Interviewer: The target is a DoxX family protein from Bacteroidota, possibly just one domain of it: MKQNNKVEKCRKIAYWITTGLLSFGMLSGGIAQLLRLQGTADGILNLGYPSYFMSILGTWKIIGVTVLLLPRFRLFKEWAYAGFFFAMTGAVFSHLANSEGIGEITAPALFAVLAVLSWRLRPSNRKIPYINSSVKVSSGKSL

The starting design is this 65-residue minibinder: QEHEEEEEEIEEILEELKITLTLPLIEAIYQIRKGGPYSPGAIFYGFAALITATGIEEIEEIAAA

A model of the two together, with the target as the first chain:
């Protein structure tokens, strides 16, 4: 048996927690935006964005979650993670520009962090393979 | 040794989850103050904090075994 079984179990636990929370938050938020649910719509309009922005953002959130949850779309997963990260950091900055405090920035900050961690912690079957990403530090032990 | 590298990686995962845990806790408190403990936001972020904390405990148990 491979020695790194412990690490892979720990990585998988963290991966599915972060991915599950990210996916549920983005899916529920995207659906709320497409349906113009009043709390969601009022929030977007209060930031000064036009109403159709909810359709654009909601549609992309649903597409991104679908890509995230499907196996074998490794390149598109990179795009989805980048999209979620920039959408959520954009939301943080939008709330700050609208002179809003920590209560309004914590949720998008959480999802930006979840996007980064979910991306970092992916099992190898869900990311683009490359040869030396995990070995770089250990190969430097030659003196 | 290989065990030391594996333990360092597990500790990095734990630290990232522990730092992450602060965000759903803060947001849950904000949502409770805003709409009460049974509002949909308070429930979601409280559950997010619980799941993250449970995951931290599971990883700590695996690391100790």
């Amino acid at each position: 048996m491979k020695q790194n079984n412990k690490v892979e179990k720990c990585r998988k636990i963290a991966y599915w927690i972060t991915t599950g929370l990210l996916s549920f938050g983005m899916l529920s938020g995207g659906i709320a935006q497409l349906l113009r649910l009043q709390g969601t719509a009022d929030g977007i309009l209060n930031l000064g964005y036009p109403s159709y922005f909810m359709s654009i953002l909601g549609t992309w959130k649903i597409i991104g979650v679908t890509v995230l949850l499907l196996p074998r779309f490794r390149l598109f997963k990179e795009w989805a993670y980048a999209g979620f990260f920039f959408a959520m950091t954009g939301a943080v900055f939008s709330h700050l520009a609208n002179s809003e405090g920590i209560g309004e920035i914590t949720a998008p900050a959480l999802f930006a962090v979840l996007a980064v961690l979910s991306w970092r912690l992916r099992p190898s079957n869900r990311k683009i393979p490359y040869i030396n990403s995990s070995v770089k530090v250990s190969s430097g032990k030659s003196l | 040794q290989e065990h030391e590298e594996e333990e360092e990686e597990i500790e990095e995962i734990l630290e990232e989850l522990k730092i992450t845990l602060t965000l759903p806790l803060i947001e849950a408190i904000y949502q409770i103050r805003k709409g009460g403990p049974y509002s949909p936001g308070a429930i979601f972020y409280g559950f997010a904090a619980l799941i993250t904390a449970t995951g931290i405990e599971e990883i700590e148990e695996i690391a100790a075994a």

How does it sit?

Designer: The structures and all effects on binding are computer predictions, not laboratory findings. Two binder helices lie across a largely hydrophobic, helical face of the target. On the first, Ile10, Ile13 and Leu17 cover the target's Lys6 to Ala14, while Leu23 to Tyr30 meet its Gly103 to Val113. Between them, binder Glu16 forms a salt bridge with target Arg120. The second helix runs back from target Phe24 and Phe111, met by binder Phe44, to target Lys6.

Interviewer: Should E6H, I26H, E58M and A63E go into affinity maturation together?

Designer: No, they are predicted to weaken binding. Binder His6 keeps target Val7 but gives up Gln3 and a hydrogen bond to the Asn4 backbone. His26 loses target Thr106, Glu63 loses a backbone hydrogen bond to target Lys6, and Met58 still meets target Ile13. Any of those losses could contribute. The starting design remains the parent.

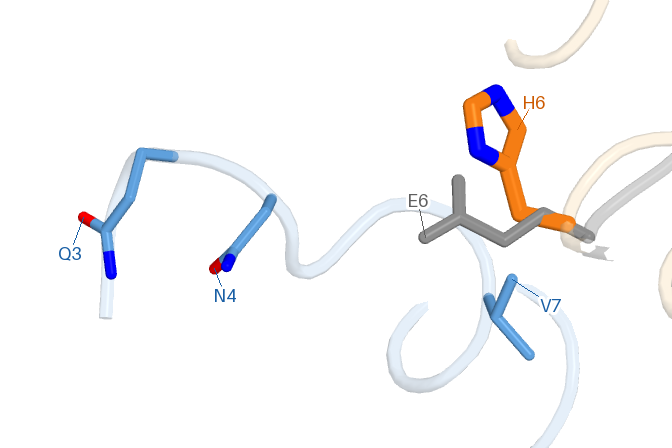
E6H beside target Gln3, Asn4 and Val7, with the old side chain gray, the new one orange and target residues blue. Throughout, dashed lines are the polar contacts of just the one model drawn; the text goes by what most predictions agree on, which may be fewer bonds.

Interviewer: What happens to affinity with L23M and E27K?

Designer: Predicted affinity falls, so the parent stays. Binder Leu23 touches target Thr106, Leu110 and Val113, whereas Met23 misses Thr106. Lys27 keeps Thr106, loses target Ala107 and gains a hydrogen bond to the target's Gly103 backbone. Flexible methionine may fit less snugly than leucine, but neither mutation is isolated.

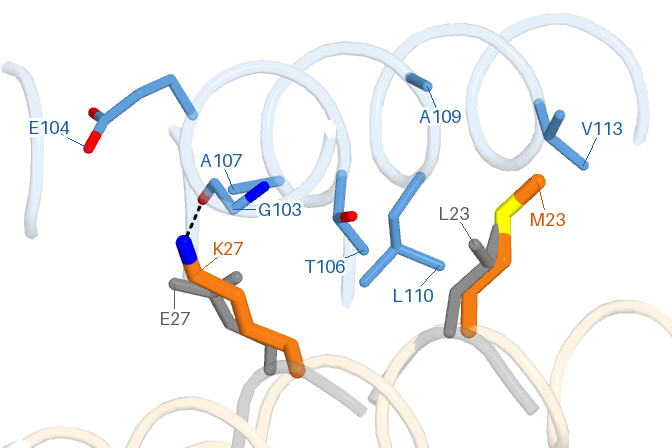
L23M and E27K with target Gly103, Thr106, Ala107, Leu110 and Val113.

Interviewer: If we make I13Y, L23Y, Y30K and F44M, do we lose affinity?

Designer: Yes, the predicted loss is large, and the variant has no reliable placement. In the parent, binder Ile13 meets target Cys10 and Arg11, Tyr30 hydrogen-bonds to target Glu104, and Phe44 meets two target phenylalanines. Tyrosines at 13 and 23 may be too bulky, and the other mutations remove aromatic rings. None is kept.

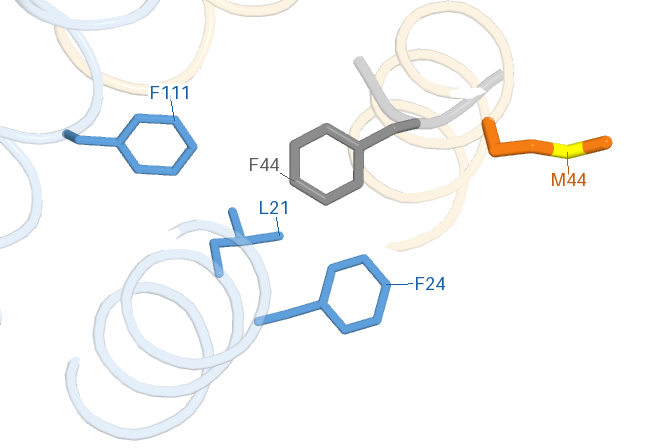
F44M overlaid on the parent's pose, with target Leu21, Phe24 and Phe111.

Interviewer: Do H3Y, E9A, P24I and E27L belong in the maturation round?

Designer: They're optional: predicted binding is about the same, and the parent stays. Binder position 3 contributes little either way, Ala9 still meets target Val7, and Ile24 still meets target Leu110. Leu27 adds Leu110 to its contacts and binder Ile62 gains target Lys9, but binder Phe44 loses target Phe111. Gains and losses may cancel.

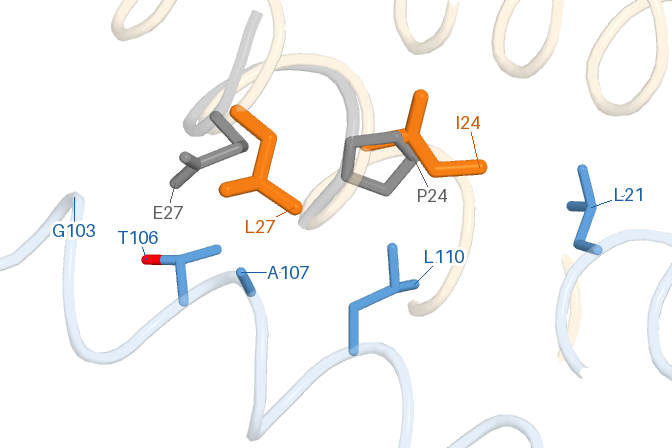
E27L and P24I with target Leu21, Thr106, Ala107 and Leu110.

Interviewer: How does affinity respond to I13Q, I26Y, A48L and I62Y?

Designer: It drops sharply in the prediction, with no dependable binding arrangement, so we discard them. Glutamine puts a polar group where binder Ile13 covers target Cys10. The others enlarge binder side chains already touching the target: Ile26 at Thr106, Ala48 at Leu21, and Ile62 at Lys6 and Cys10. Crowding is plausible.

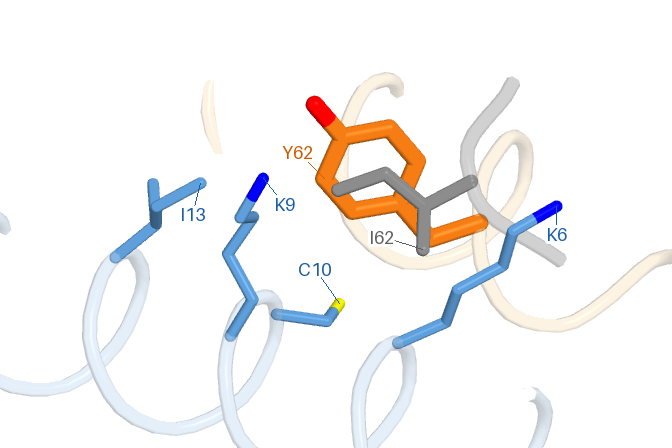
I62Y with target Lys6, Lys9, Cys10 and Ile13.

Interviewer: Would E6D, E12R, T20V and E27K cost us affinity?

Designer: No, we are predicted to gain it, and this variant becomes the parent. Binder Thr20 only grazes a hydrophobic patch, while Val20, with a methyl in place of the hydroxyl, settles against target Leu114. Lys27 hydrogen-bonds to the target's Gly103 backbone and retains Thr106 and Ala107. Binder Glu9 gains salt bridges with target Arg11 and Arg120, and binder Ile13 reaches target Leu121. These gains may outweigh Asp6 keeping only target Val7, and Arg12 bringing positive charge near Arg120.

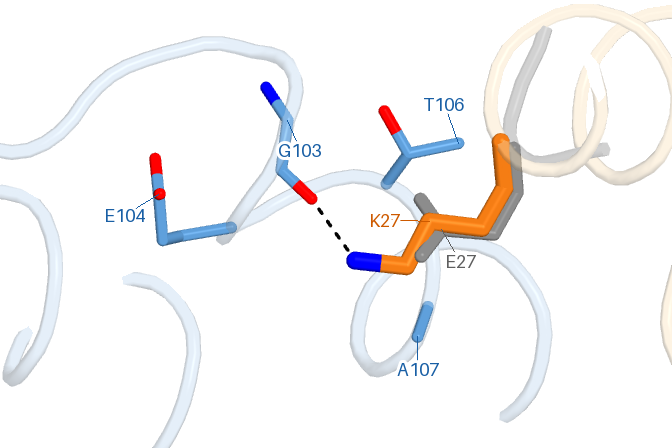
E27K with target Gly103, Glu104, Thr106 and Ala107.

Interviewer: Should we take E2R and L23E into maturation?

Designer: No, they seem to undermine predicted binding badly, leaving the binder's position uncertain. Binder Glu2 only brushes target Asn4, so suspicion falls mainly on L23E. It would put a charge against target Leu110 and Val113, where a carboxylate would shed water without finding a partner.

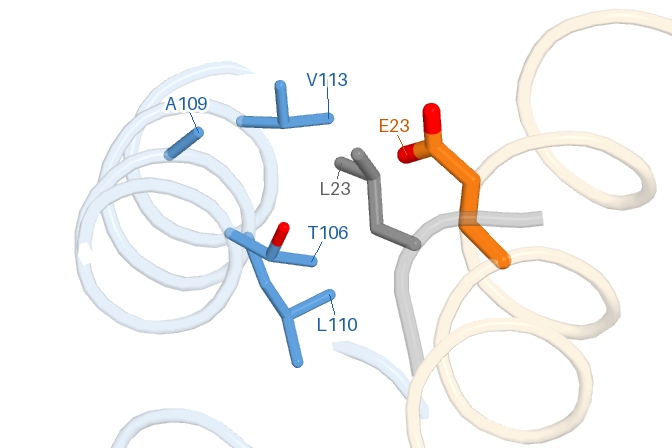
L23E overlaid on the parent's pose, with target Thr106, Ala109, Leu110 and Val113.

Interviewer: What do E5K, I13L, K34I and I51E do to affinity?

Designer: Predicted affinity falls steeply, no trustworthy complex emerges, and the parent stays. Binder Glu5 and Lys34 have little target contact. I51E, however, charges a side chain that lies against hydrophobic target Ile17, and I13L reshapes one fitted among target Cys10, Arg11 and Leu121. Either could be responsible.

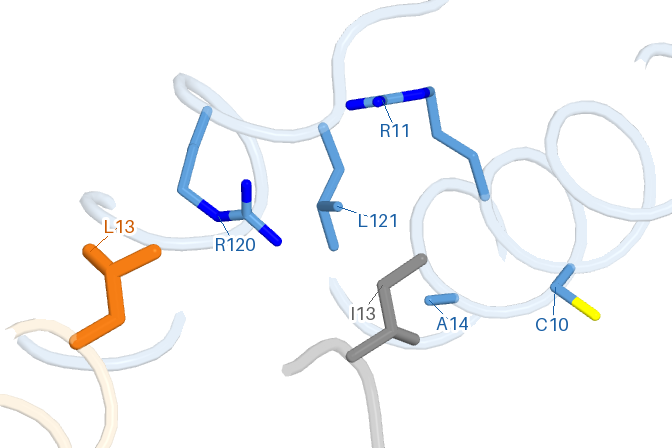
I13L overlaid on the parent's pose, with target Cys10, Arg11 and Leu121.

Interviewer: If we make K27E and A53L, do we lose affinity?

Designer: No, predicted affinity is about level, and we keep the parent. Binder Glu27 gives up the hydrogen bond to target Gly103 but still rests against Thr106 and Ala107. Position 53 makes no lasting target contact in either form. That suggests the lysine is not the main source of the earlier gain.

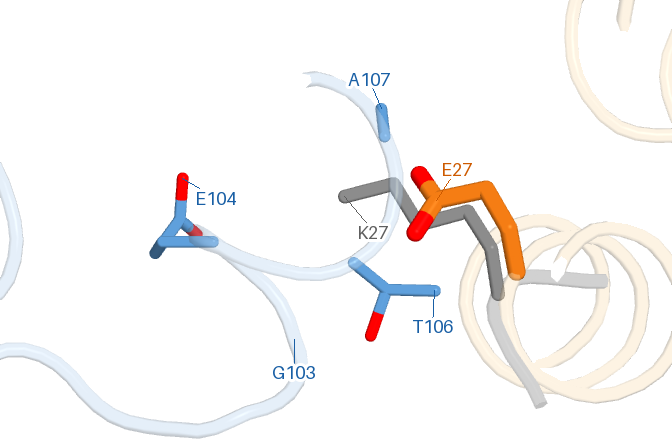
K27E with target Gly103, Glu104, Thr106 and Ala107.

Interviewer: Should E2H and L25I go into the maturation round?

Designer: Yes, they are predicted to boost binding, giving us a new parent. Binder position 2 trades a glancing contact with target Asn4 for one with target Leu143. Neither residue at 25 holds a target contact, and binder Leu23 loses target Val113. The contacts don't explain this gain.

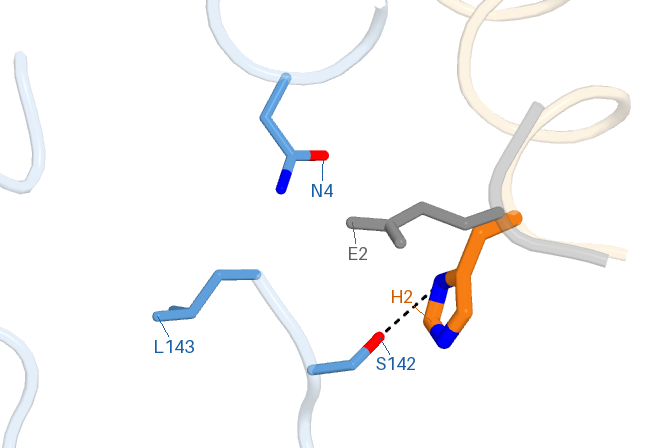
E2H with target Asn4, Ser142 and Leu143.

Interviewer: What happens to affinity when D6N and Y45S are introduced?

Designer: Predicted affinity falls a long way, so both are dropped. Binder Asn6 keeps target Val7 and adds Gln3, but Ser45 loses the tyrosine's contacts with target Ala107 and Leu110. Binder Glu9 also loses its salt bridges to target Arg11 and Arg120. Removing a large ring from a hydrophobic surface is a likely cause, though D6N may contribute.

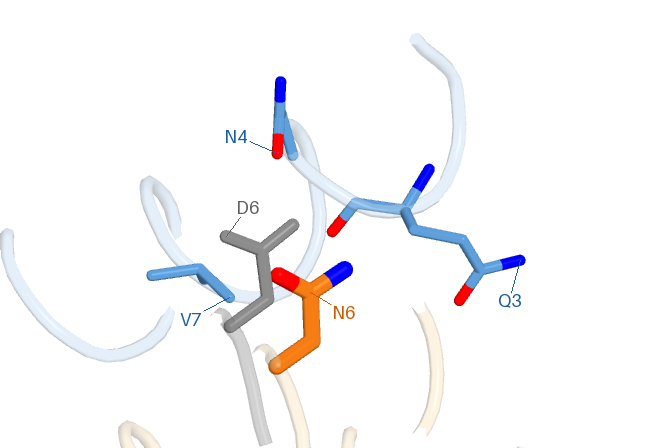
D6N with target Gln3, Asn4 and Val7.

Interviewer: Do we give up affinity with E9I, L17F, L23F and Y30F?

Designer: Yes, a great deal by prediction, with no credible docking, so the parent stands. E9I removes the charge paired with the target's arginines, and Y30F removes the hydroxyl suited to bonding with target Glu104. Phenylalanines may also overcrowd the places where binder Leu17 meets target Ala14 and Leu23 meets target Thr106 and Leu110.

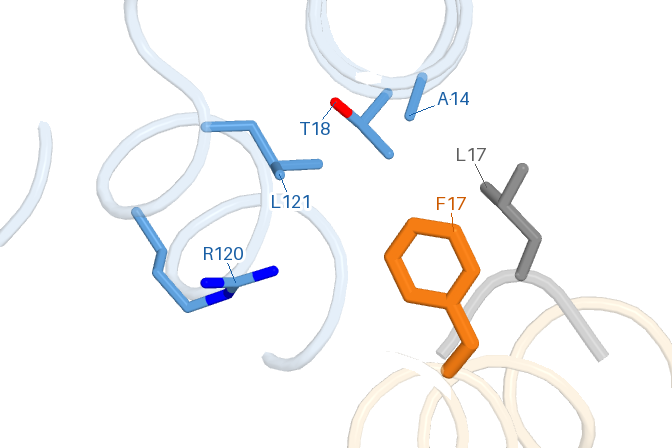
L17F overlaid on the parent's pose, with target Ala14, Thr18, Arg120 and Leu121.

Interviewer: Should maturation include I10K, Y45F, I59L and A65L?

Designer: No, predicted binding is far weaker and the placement unreliable. I10K brings a positive charge into the binder's contact with target Lys6, Val7 and Cys10, which looks the harshest change. The others retain a ring at 45, reshape the side chain meeting target Cys10 and Ile13, and enlarge a residue that bonds to Lys6 through its backbone. Their separate effects are unknown.

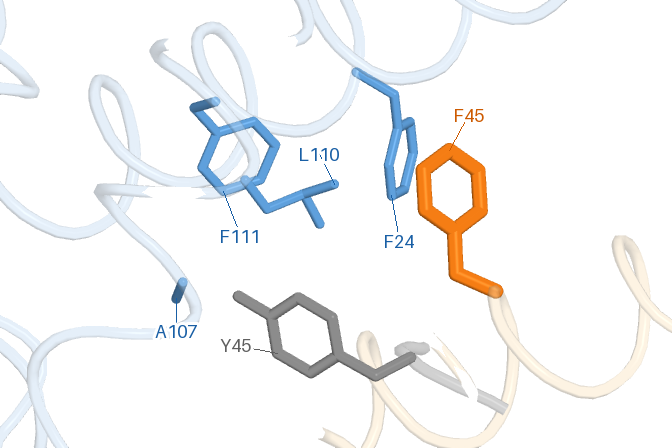
Y45F overlaid on the parent's pose, with target Phe24, Ala107, Leu110 and Phe111.

Interviewer: Where does affinity go with I10V and Y30F?

Designer: Far down in the prediction, without a convincing complex, so neither is kept. Each removes just one small group. Valine shortens binder Ile10 where it meets target Val7 and Cys10, and Phe30 cannot make the tyrosine's hydrogen bond to target Glu104. At least one of those details appears to matter greatly.

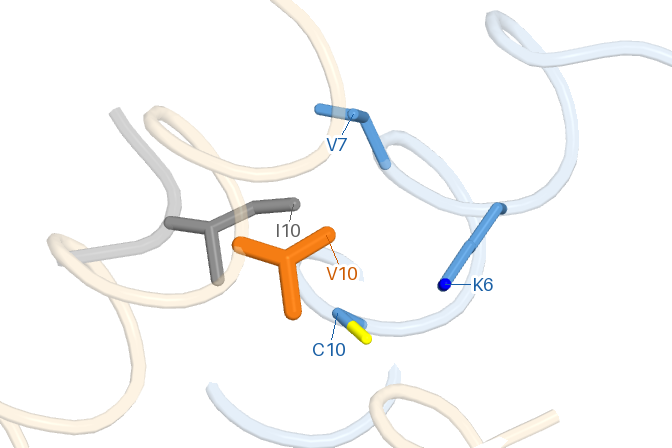
I10V with target Lys6, Val7 and Cys10.

Interviewer: If we make E9R and A65R, do we lose affinity?

Designer: Yes, heavily in the prediction, and the binder finds no secure position, so the parent stays. Binder Arg9 would face target Arg11 and Arg120 in place of a glutamate that pairs with them, and Arg65 adds positive charge near target Lys6. Repulsion would fit with alanine being tolerated at 9 earlier, before those salt bridges formed.

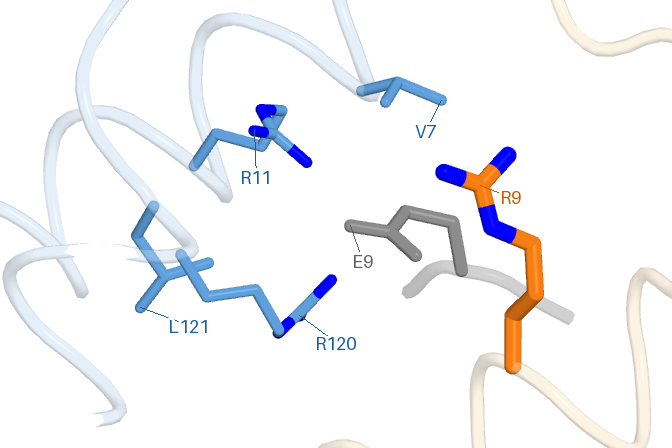
E9R overlaid on the parent's pose, with target Val7, Arg11, Arg120 and Leu121.

Interviewer: Should P24S and S39T go into affinity maturation?

Designer: Yes, they seem to boost predicted binding, and both are kept. Binder Ser24 has less contact with target Leu110 than proline, and loop position 39 stays clear of the target, but binder Phe44 gains target Leu21. Replacing proline may relax the helix, although the variant with P24I shows no net gain, so the cause remains uncertain.

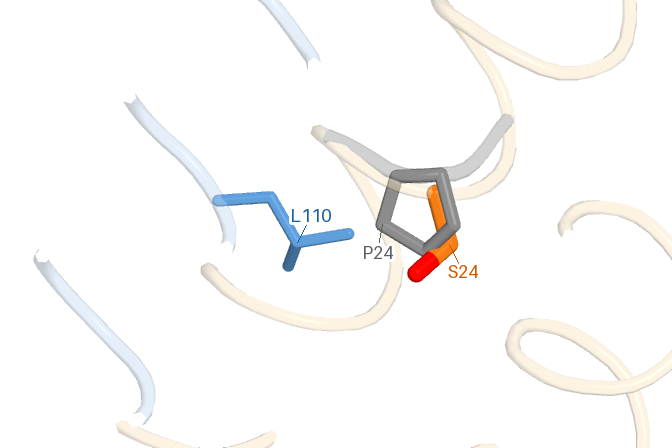
P24S with target Leu110.

Interviewer: Which design comes out best overall?

Designer: That last variant, carrying E2H, E6D, E12R, T20V, P24S, L25I, E27K and S39T. Its modelled interface is confident, and it is predicted to bind far better than the start. Its sequence is: QHHEEDEEEIERILEELKIVLTLSIIKAIYQIRKGGPYTPGAIFYGFAALITATGIEEIEEIAAA

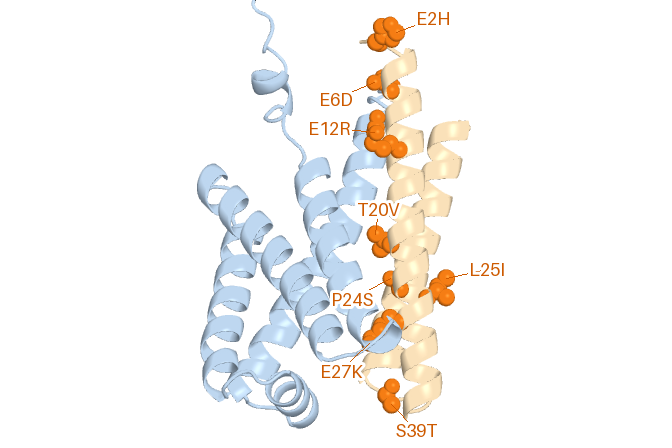
The final complex, with the target pale blue, the binder pale orange and side chains that differ from the start as orange spheres.

Interviewer: What does this target want from a binder?

Designer: The predictions favor a closely fitted hydrophobic face. Binder Ile10, Ile13, Ile59 and Ile62 surround target Cys10, Leu17 meets target Ala14, and Val20 and Leu23 cover target Leu110 and its neighbors. Aromatic rings suit binder positions 44 and 45, against target Leu21, Phe24, Phe111 and Leu110, with small Ala48 nearby.

Among polar contacts, they favor binder Glu9 and Glu16 by target Arg120, and Tyr30 hydrogen-bonding to target Glu104. Position 27 appears tolerant.

They disfavor charges at binder positions 10, 23 and 51, arginine at 9, extra bulk in the fitted contacts, and serine at 45. Even small trims at 10 or 30 look risky. Every variant combines mutations, so these single-position preferences remain inferences.